The target is the putative Se/S carrier protein-like domain-containing protein from Thermodesulfatator.

Target sequence: MKVILLFPSIHYVLKAEKILKKEGVNLDLVPVPKEISSDCGMALEIKKDDLPLALKTLASKNLKPSSCQEKTPQGYQEVIL

Starting minibinder sequence: NDEEEFAGASPEEREEARLFVEQVIRLIREKRARGERLTDDDWDLMERAMRKARRAGARRLLRELERLYAAARAAQ

Modelled complex:
């Protein structure tokens, strides 16, 4: 029921966080799971149901995630958009 | 014997907080090693990590983060 939005750098993560908070999207700032990337980094976690609104809101500000990953019982799977 | 003072958090919640704080420490240290100036967002991120460490009772990480914060402030 949760998805993780990845961005090219912490700068974009924090920018996206501000934009989405203003739109009222509930989110958490989380570490990027090791299963997804060997590099350390941060990402945004949101409810899957909020994903369409989140993407539209970010696009209105010319911002897009570099990747979107769904948390499942079997691990992380990329959401193709 | 890691009796964390904040007993209300589950073991899973405490580990998630530790990972968050460790990642913030690494990100800030790497940025400083590259000679980059910290932005207002970087300071906010460290302060958020301090709050997470406090809530999780992660005293050793909190002290490490506080030392990093102070060192970064002195350099800027």
């Amino acid at each position: 029921m949760k998805v993780i939005l990845l961005f090219p750098s912490i700068h974009y993560v924090l920018k996206a966080e501000k934009i989405l908070k203003k739109e009222g999207v509930n989110l958490d700032l989380v570490p990027v799971p090791k299963e997804i990337s060997s590099d350390c980094g941060m990402a945004l976690e949101i409810k899957k149901d909020d994903l369409p609104l989140a993407l539209k809101t970010l696009a209105s500000k010319n911002l897009k995630p570099s990747s979107c990953q769904e948390k499942t019982p079997q691990g992380y799977q990329e959401v193709i958009l | 014997n890691d009796e964390e003072e904040f007993a209300g958090a589950s073991p899973e919640e405490r580990e998630e907080a530790r990972l968050f704080v460790e990642q913030v420490i690494r990100l800030i240290r790497e940025k400083r090693a590259r000679g980059e100036r910290l932005t207002d967002d970087d300071w906010d991120l460290m302060e958020r990590a301090m709050r997470k460490a406090r809530r999780a009772g992660a005293r050793r990480l909190l002290r490490e983060l506080e030392r990093l914060y102070a060192a970064a402030r002195a350099a800027q």

All structures and outcomes here were computed, and none has been tested by experiment.

The first design made two changes to the binder, Q23->M + L45->F. Q23, on helix 1, had rested against target P31 and C40, while L45, on helix 2, had touched target I10. The pair was expected to reduce affinity, and the starting sequence remained the current lead. No reliable binding pose emerged, so the new side chains could not be assigned contacts, and neither change could be blamed individually.

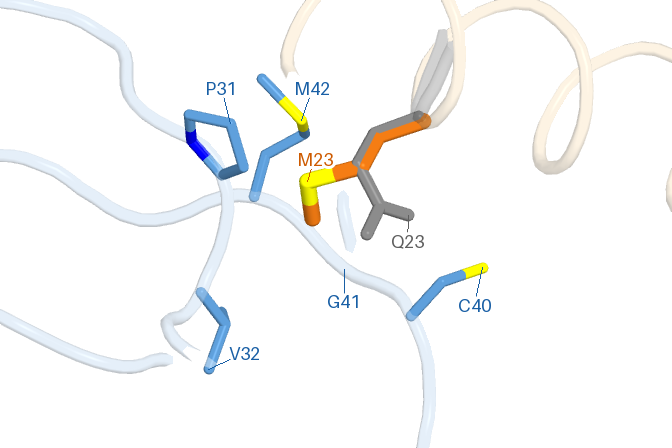
Q23->M is overlaid on the earlier pose, with the old side chain in gray, the new one in orange and target P31, V32, C40, G41 and M42 in blue. Only one of the repeated predictions is pictured each time, with dashes for its possible hydrogen bonds; the discussion ignores those that don't recur across predictions.

The next design combined Q23->I + D41->W. Besides replacing the glutamine next to target P31 and C40, it removed a helix 2 aspartate that had touched target L14 and formed a salt bridge with target K18. Lower affinity was predicted, and both changes were dropped. Again the binder could not be placed with confidence. Exchanging polar interface residues for hydrophobic ones may have been costly at either site or at both.

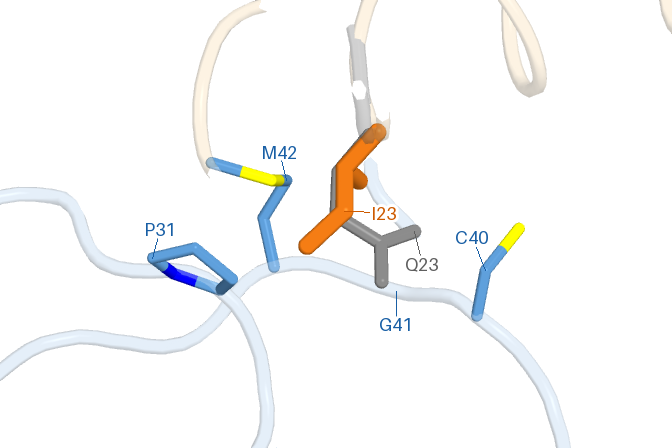
Q23->I is laid onto the earlier pose beside target P31, C40, G41 and M42.

W43->F altered a helix 2 residue that had made no consistent contact with the target. This change was expected to enhance affinity, and the design became the current lead. F43 had no regular partner on the target either, so its contacts did not explain the gain. The smaller ring may have acted indirectly, through the binder's own packing.

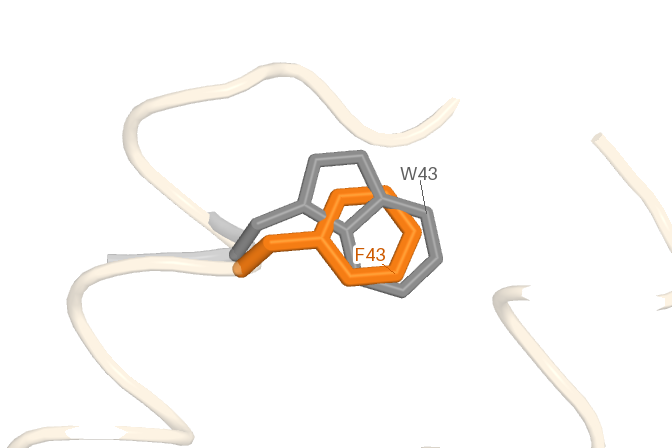
W43->F is shown with no target residue near enough to draw.

On that background, F20->I replaced a helix 1 aromatic ring that had lain against L29 and M42, both in strands of the target. The prediction was for reduced affinity, so F20 stayed. The variant had no dependable pose. Isoleucine is also hydrophobic, but its shorter, branched side chain probably could not cover this patch as the flat ring had.

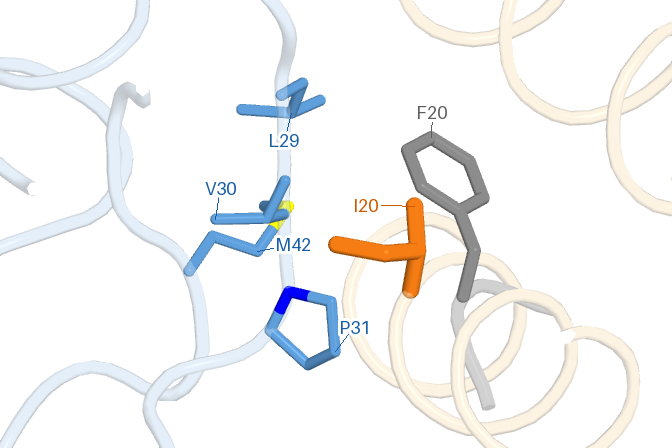
F20->I is shown with target L29, V30, P31 and M42.

F20->M put a flexible, unbranched side chain in place of the same ring over target L29 and M42. Affinity was expected to fall sharply, and the current lead was kept. Once more, no convincing bound arrangement was found. Together with the isoleucine result, this suggested that the site depended on the shape and rigidity of phenylalanine as well as its hydrophobicity.

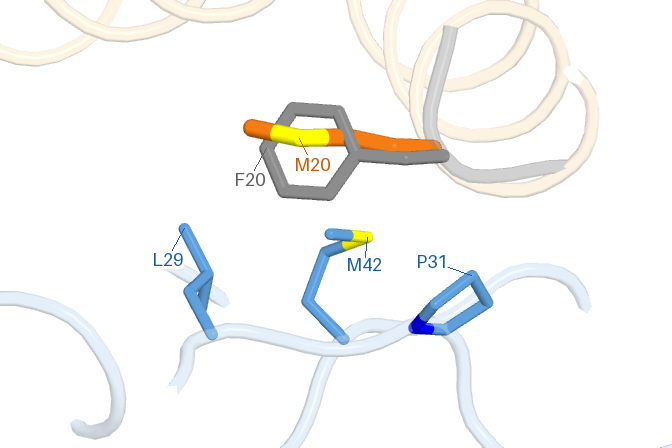
F20->M is superimposed on the earlier pose near target L29, P31 and M42.

Q23->N shortened the side chain by one methylene while preserving its amide. In the current lead, Q23 had touched target P31, C40, G41 and M42 and hydrogen-bonded to the backbone of G41. The change was expected to enhance affinity greatly and was carried forward with W43->F. N23 kept the hydrogen bond and the C40 contact, while binder L19 now settled against target P31. The shorter amide plausibly reached the loop backbone with less crowding, leaving the nonpolar proline ring accessible to leucine.

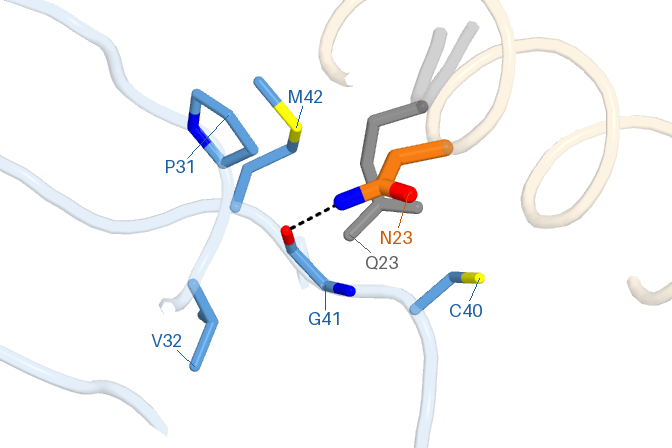
Q23->N appears among target P31, V32, C40, G41 and M42.

N23->E then placed a longer, negatively charged residue where asparagine had touched target C40 and bonded to the G41 backbone. A reduction in affinity was predicted, and N23 was retained. E23 preserved both interactions and spread onto target P31 and M42, but binder L19 lost its hold on P31. Because glutamine had behaved similarly, length seemed a likely cause, although the added charge could also have contributed.

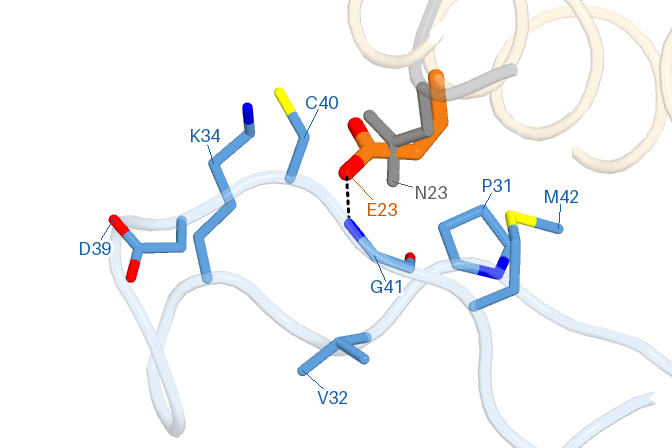
N23->E is shown with nearby target residues including P31, D39, C40, G41 and M42.

V24->T exchanged a methyl group for a hydroxyl at a helix 1 position that had lacked any persistent target contact. With affinity expected to improve, this design became the current lead. T24 only grazed target M42, and binder N23 and R26 ceased to rest against target C40. These contacts offered no clear explanation for the gain.

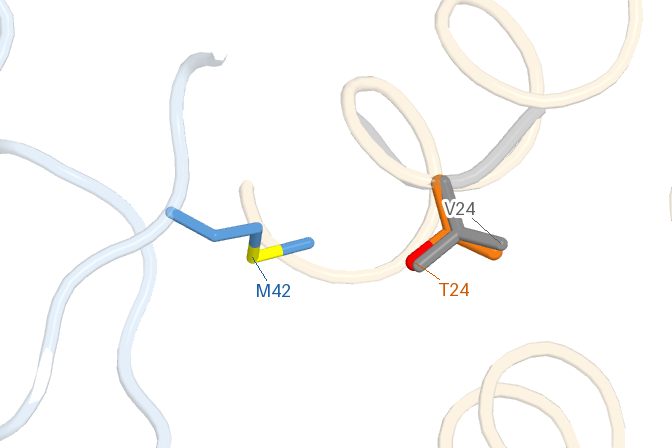
V24->T is shown next to target M42.

F20->R introduced a positive charge in place of the ring, which by now had been covering target L29, P31 and M42. This was expected to reduce affinity severely, and the change was discarded. The binder had no trustworthy pose. Arginine is costly to strip of water, and this nonpolar patch probably offered little in return, while also losing the ring that had suited it.

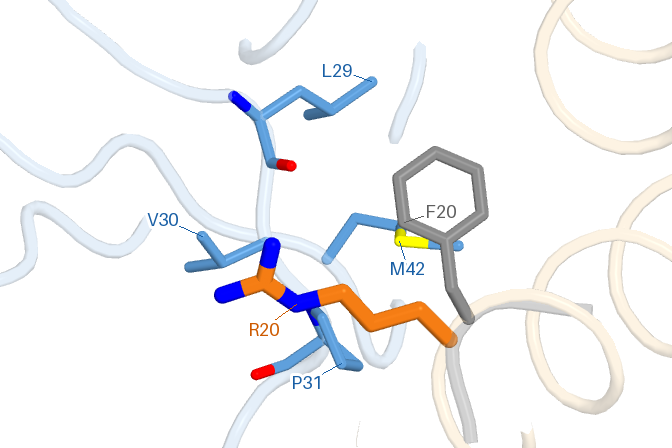
F20->R is overlaid on the earlier pose with target L29, V30, P31 and M42.

D41->K reversed the charge of the helix 2 residue that had been paired with target K18. Predicted affinity dropped steeply, leaving the current lead in place. The binder adopted a different pose, in which K41 had no stable target contact. Turning an attraction to K18 into a potential repulsion likely disfavored the original arrangement.

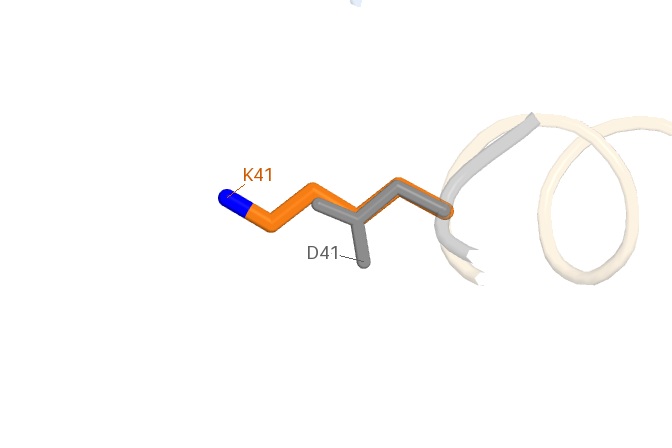
D41->K is shown with the old binder laid onto the new pose and no target residue close enough to draw.

F20->M + D41->A altered both helices, removing the ring from target L29, P31 and M42 and the carboxylate from target K18. A large loss of affinity was expected, and neither change was kept. M20 reached the same residues as the ring had, whereas A41 merely brushed target I10 and L14. Elsewhere, binder D44 met target L14 and binder L45 met target M42, while binder L27 left target I10. The new contacts apparently could not make up for the ring and salt bridge. Since F20->M had already fared badly alone in an earlier lead, the cost of alanine remained uncertain.

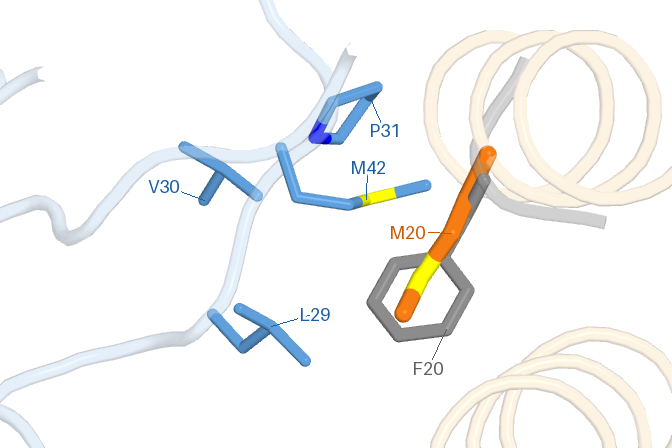
F20->M is shown against target L29, V30, P31 and M42.

L19->F enlarged the helix 1 residue that had been leaning on target P31. The change was expected to reduce affinity markedly, so leucine remained. No pose could be assigned with confidence. Aromatic rings often stack well on proline, but this one may have been too bulky for a spot adjoining binder F20 and N23.

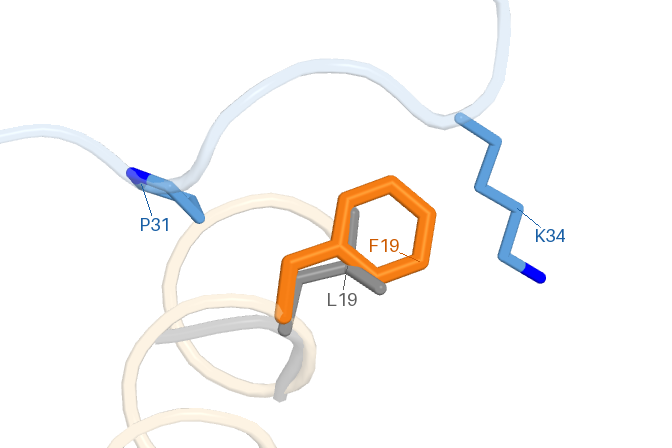
L19->F is laid onto the earlier pose near target P31 and K34.

R18->Q removed a positive charge from a helix 1 position with no sustained target contact. Affinity was expected to stay about the same, and the current lead kept R18. Q18 did not engage the target either, which suggested that this side chain mattered little to the interface.

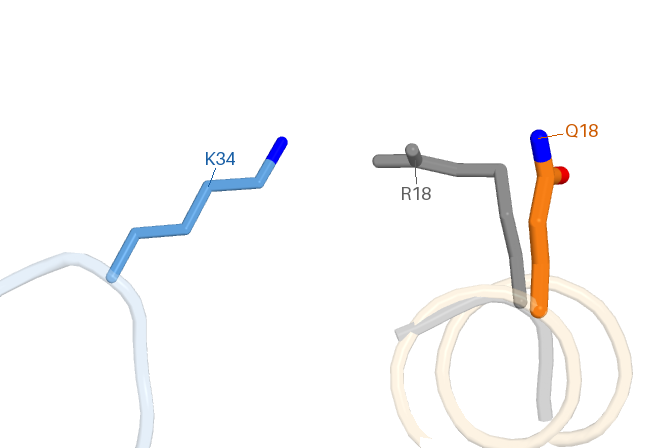
R18->Q is shown with target K34.

D41->W, now made alone, substituted a large aromatic group for the salt-bridge partner of target K18. The prediction pointed to much lower affinity, and the design was set aside. The binder took up another pose, with W41 against target P31, P33 and K34. As with lysine, losing the charge pair probably weakened the original arrangement, and the contacts made elsewhere seemed a poor substitute.

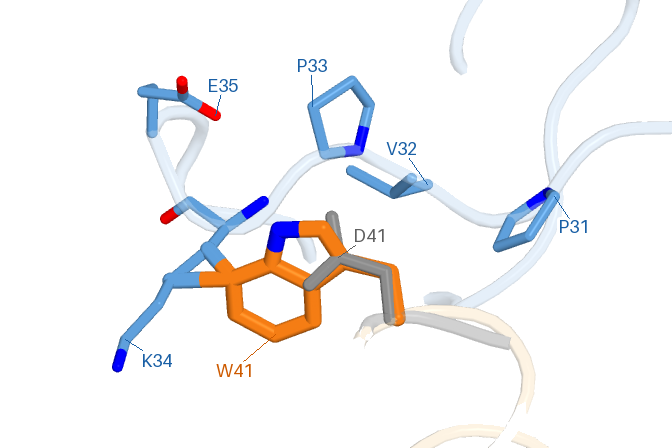
D41->W is shown near target P31, V32, P33, K34 and E35, with the old binder laid onto the new pose.

L19->V + D41->E shortened the side chain that had touched target P31 and lengthened the one that had paired with target K18. Together they were expected to reduce affinity substantially, and both were rejected. V19 still touched P31, and E41 kept the salt bridge while also reaching target L14. Binder N23 and R26 regained target C40, which binder L27 lost. The contacts alone did not account for so large a decline. Side-chain length may have mattered at either position, but the two effects could not be separated.

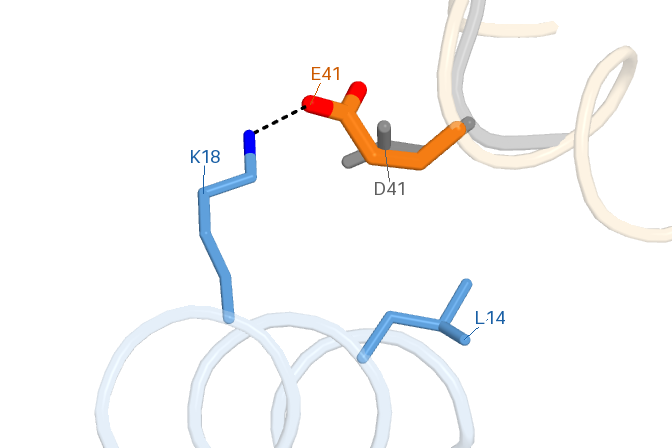
D41->E is shown beside target L14 and K18.

E22->A + D42->L removed an acidic residue from each of helices 1 and 2, neither of which had made lasting contact with the target. The combination was expected to enhance affinity and became the current lead. A22 still had no steady partner, but L42 nestled against target I10. Added hydrophobic packing was a plausible reason, although neither change was tried alone, and alanine's preference for helices or the reduced negative charge could also have helped.

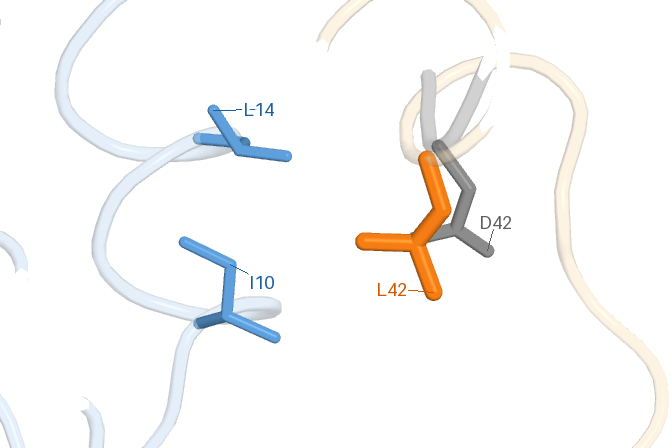
D42->L is shown with target I10 and L14.

This design, carrying E22->A + Q23->N + V24->T + D42->L + W43->F, was the best overall. Its interface was modelled with confidence, and its affinity was expected to be far higher than that of the starting binder.

Final sequence: NDEEEFAGASPEEREEARLFVANTIRLIREKRARGERLTDDLFDLMERAMRKARRAGARRLLRELERLYAAARAAQ

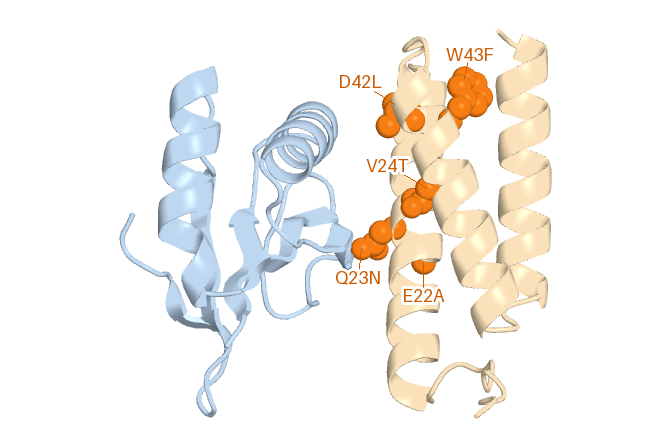
The whole final complex is shown with the target in pale blue, the binder in pale orange and the side chains that differ from the start as orange spheres.

The predictions favored a binder whose first helix fitted closely against the target's strands and neighboring loop. That meant phenylalanine at binder position 20 over target L29, P31 and M42, leucine at 19 joining binder E16 on P31, and a short amide at 23 hydrogen-bonded to the target's G41 backbone. Leucines at binder positions 27, 42 and 45 gathered around target I10, with L27 also reaching target C40. Helix 2 supplied complementary charges, pairing binder D41 with target K18 and binder R48 with target E17, although R48 also lay near the like charge of target K21 and was never varied. Binder T24 and F43 were favored despite little or no direct contact.

The predictions disfavored replacing the ring at binder position 20 with an aliphatic or charged side chain, enlarging 19 to phenylalanine, extending 23 beyond asparagine, and putting a positive or bulky aromatic residue at 41. Even conservative changes at 19 and 41 were disfavored when made together, so this target appeared to select for side-chain size and shape as well as chemical class.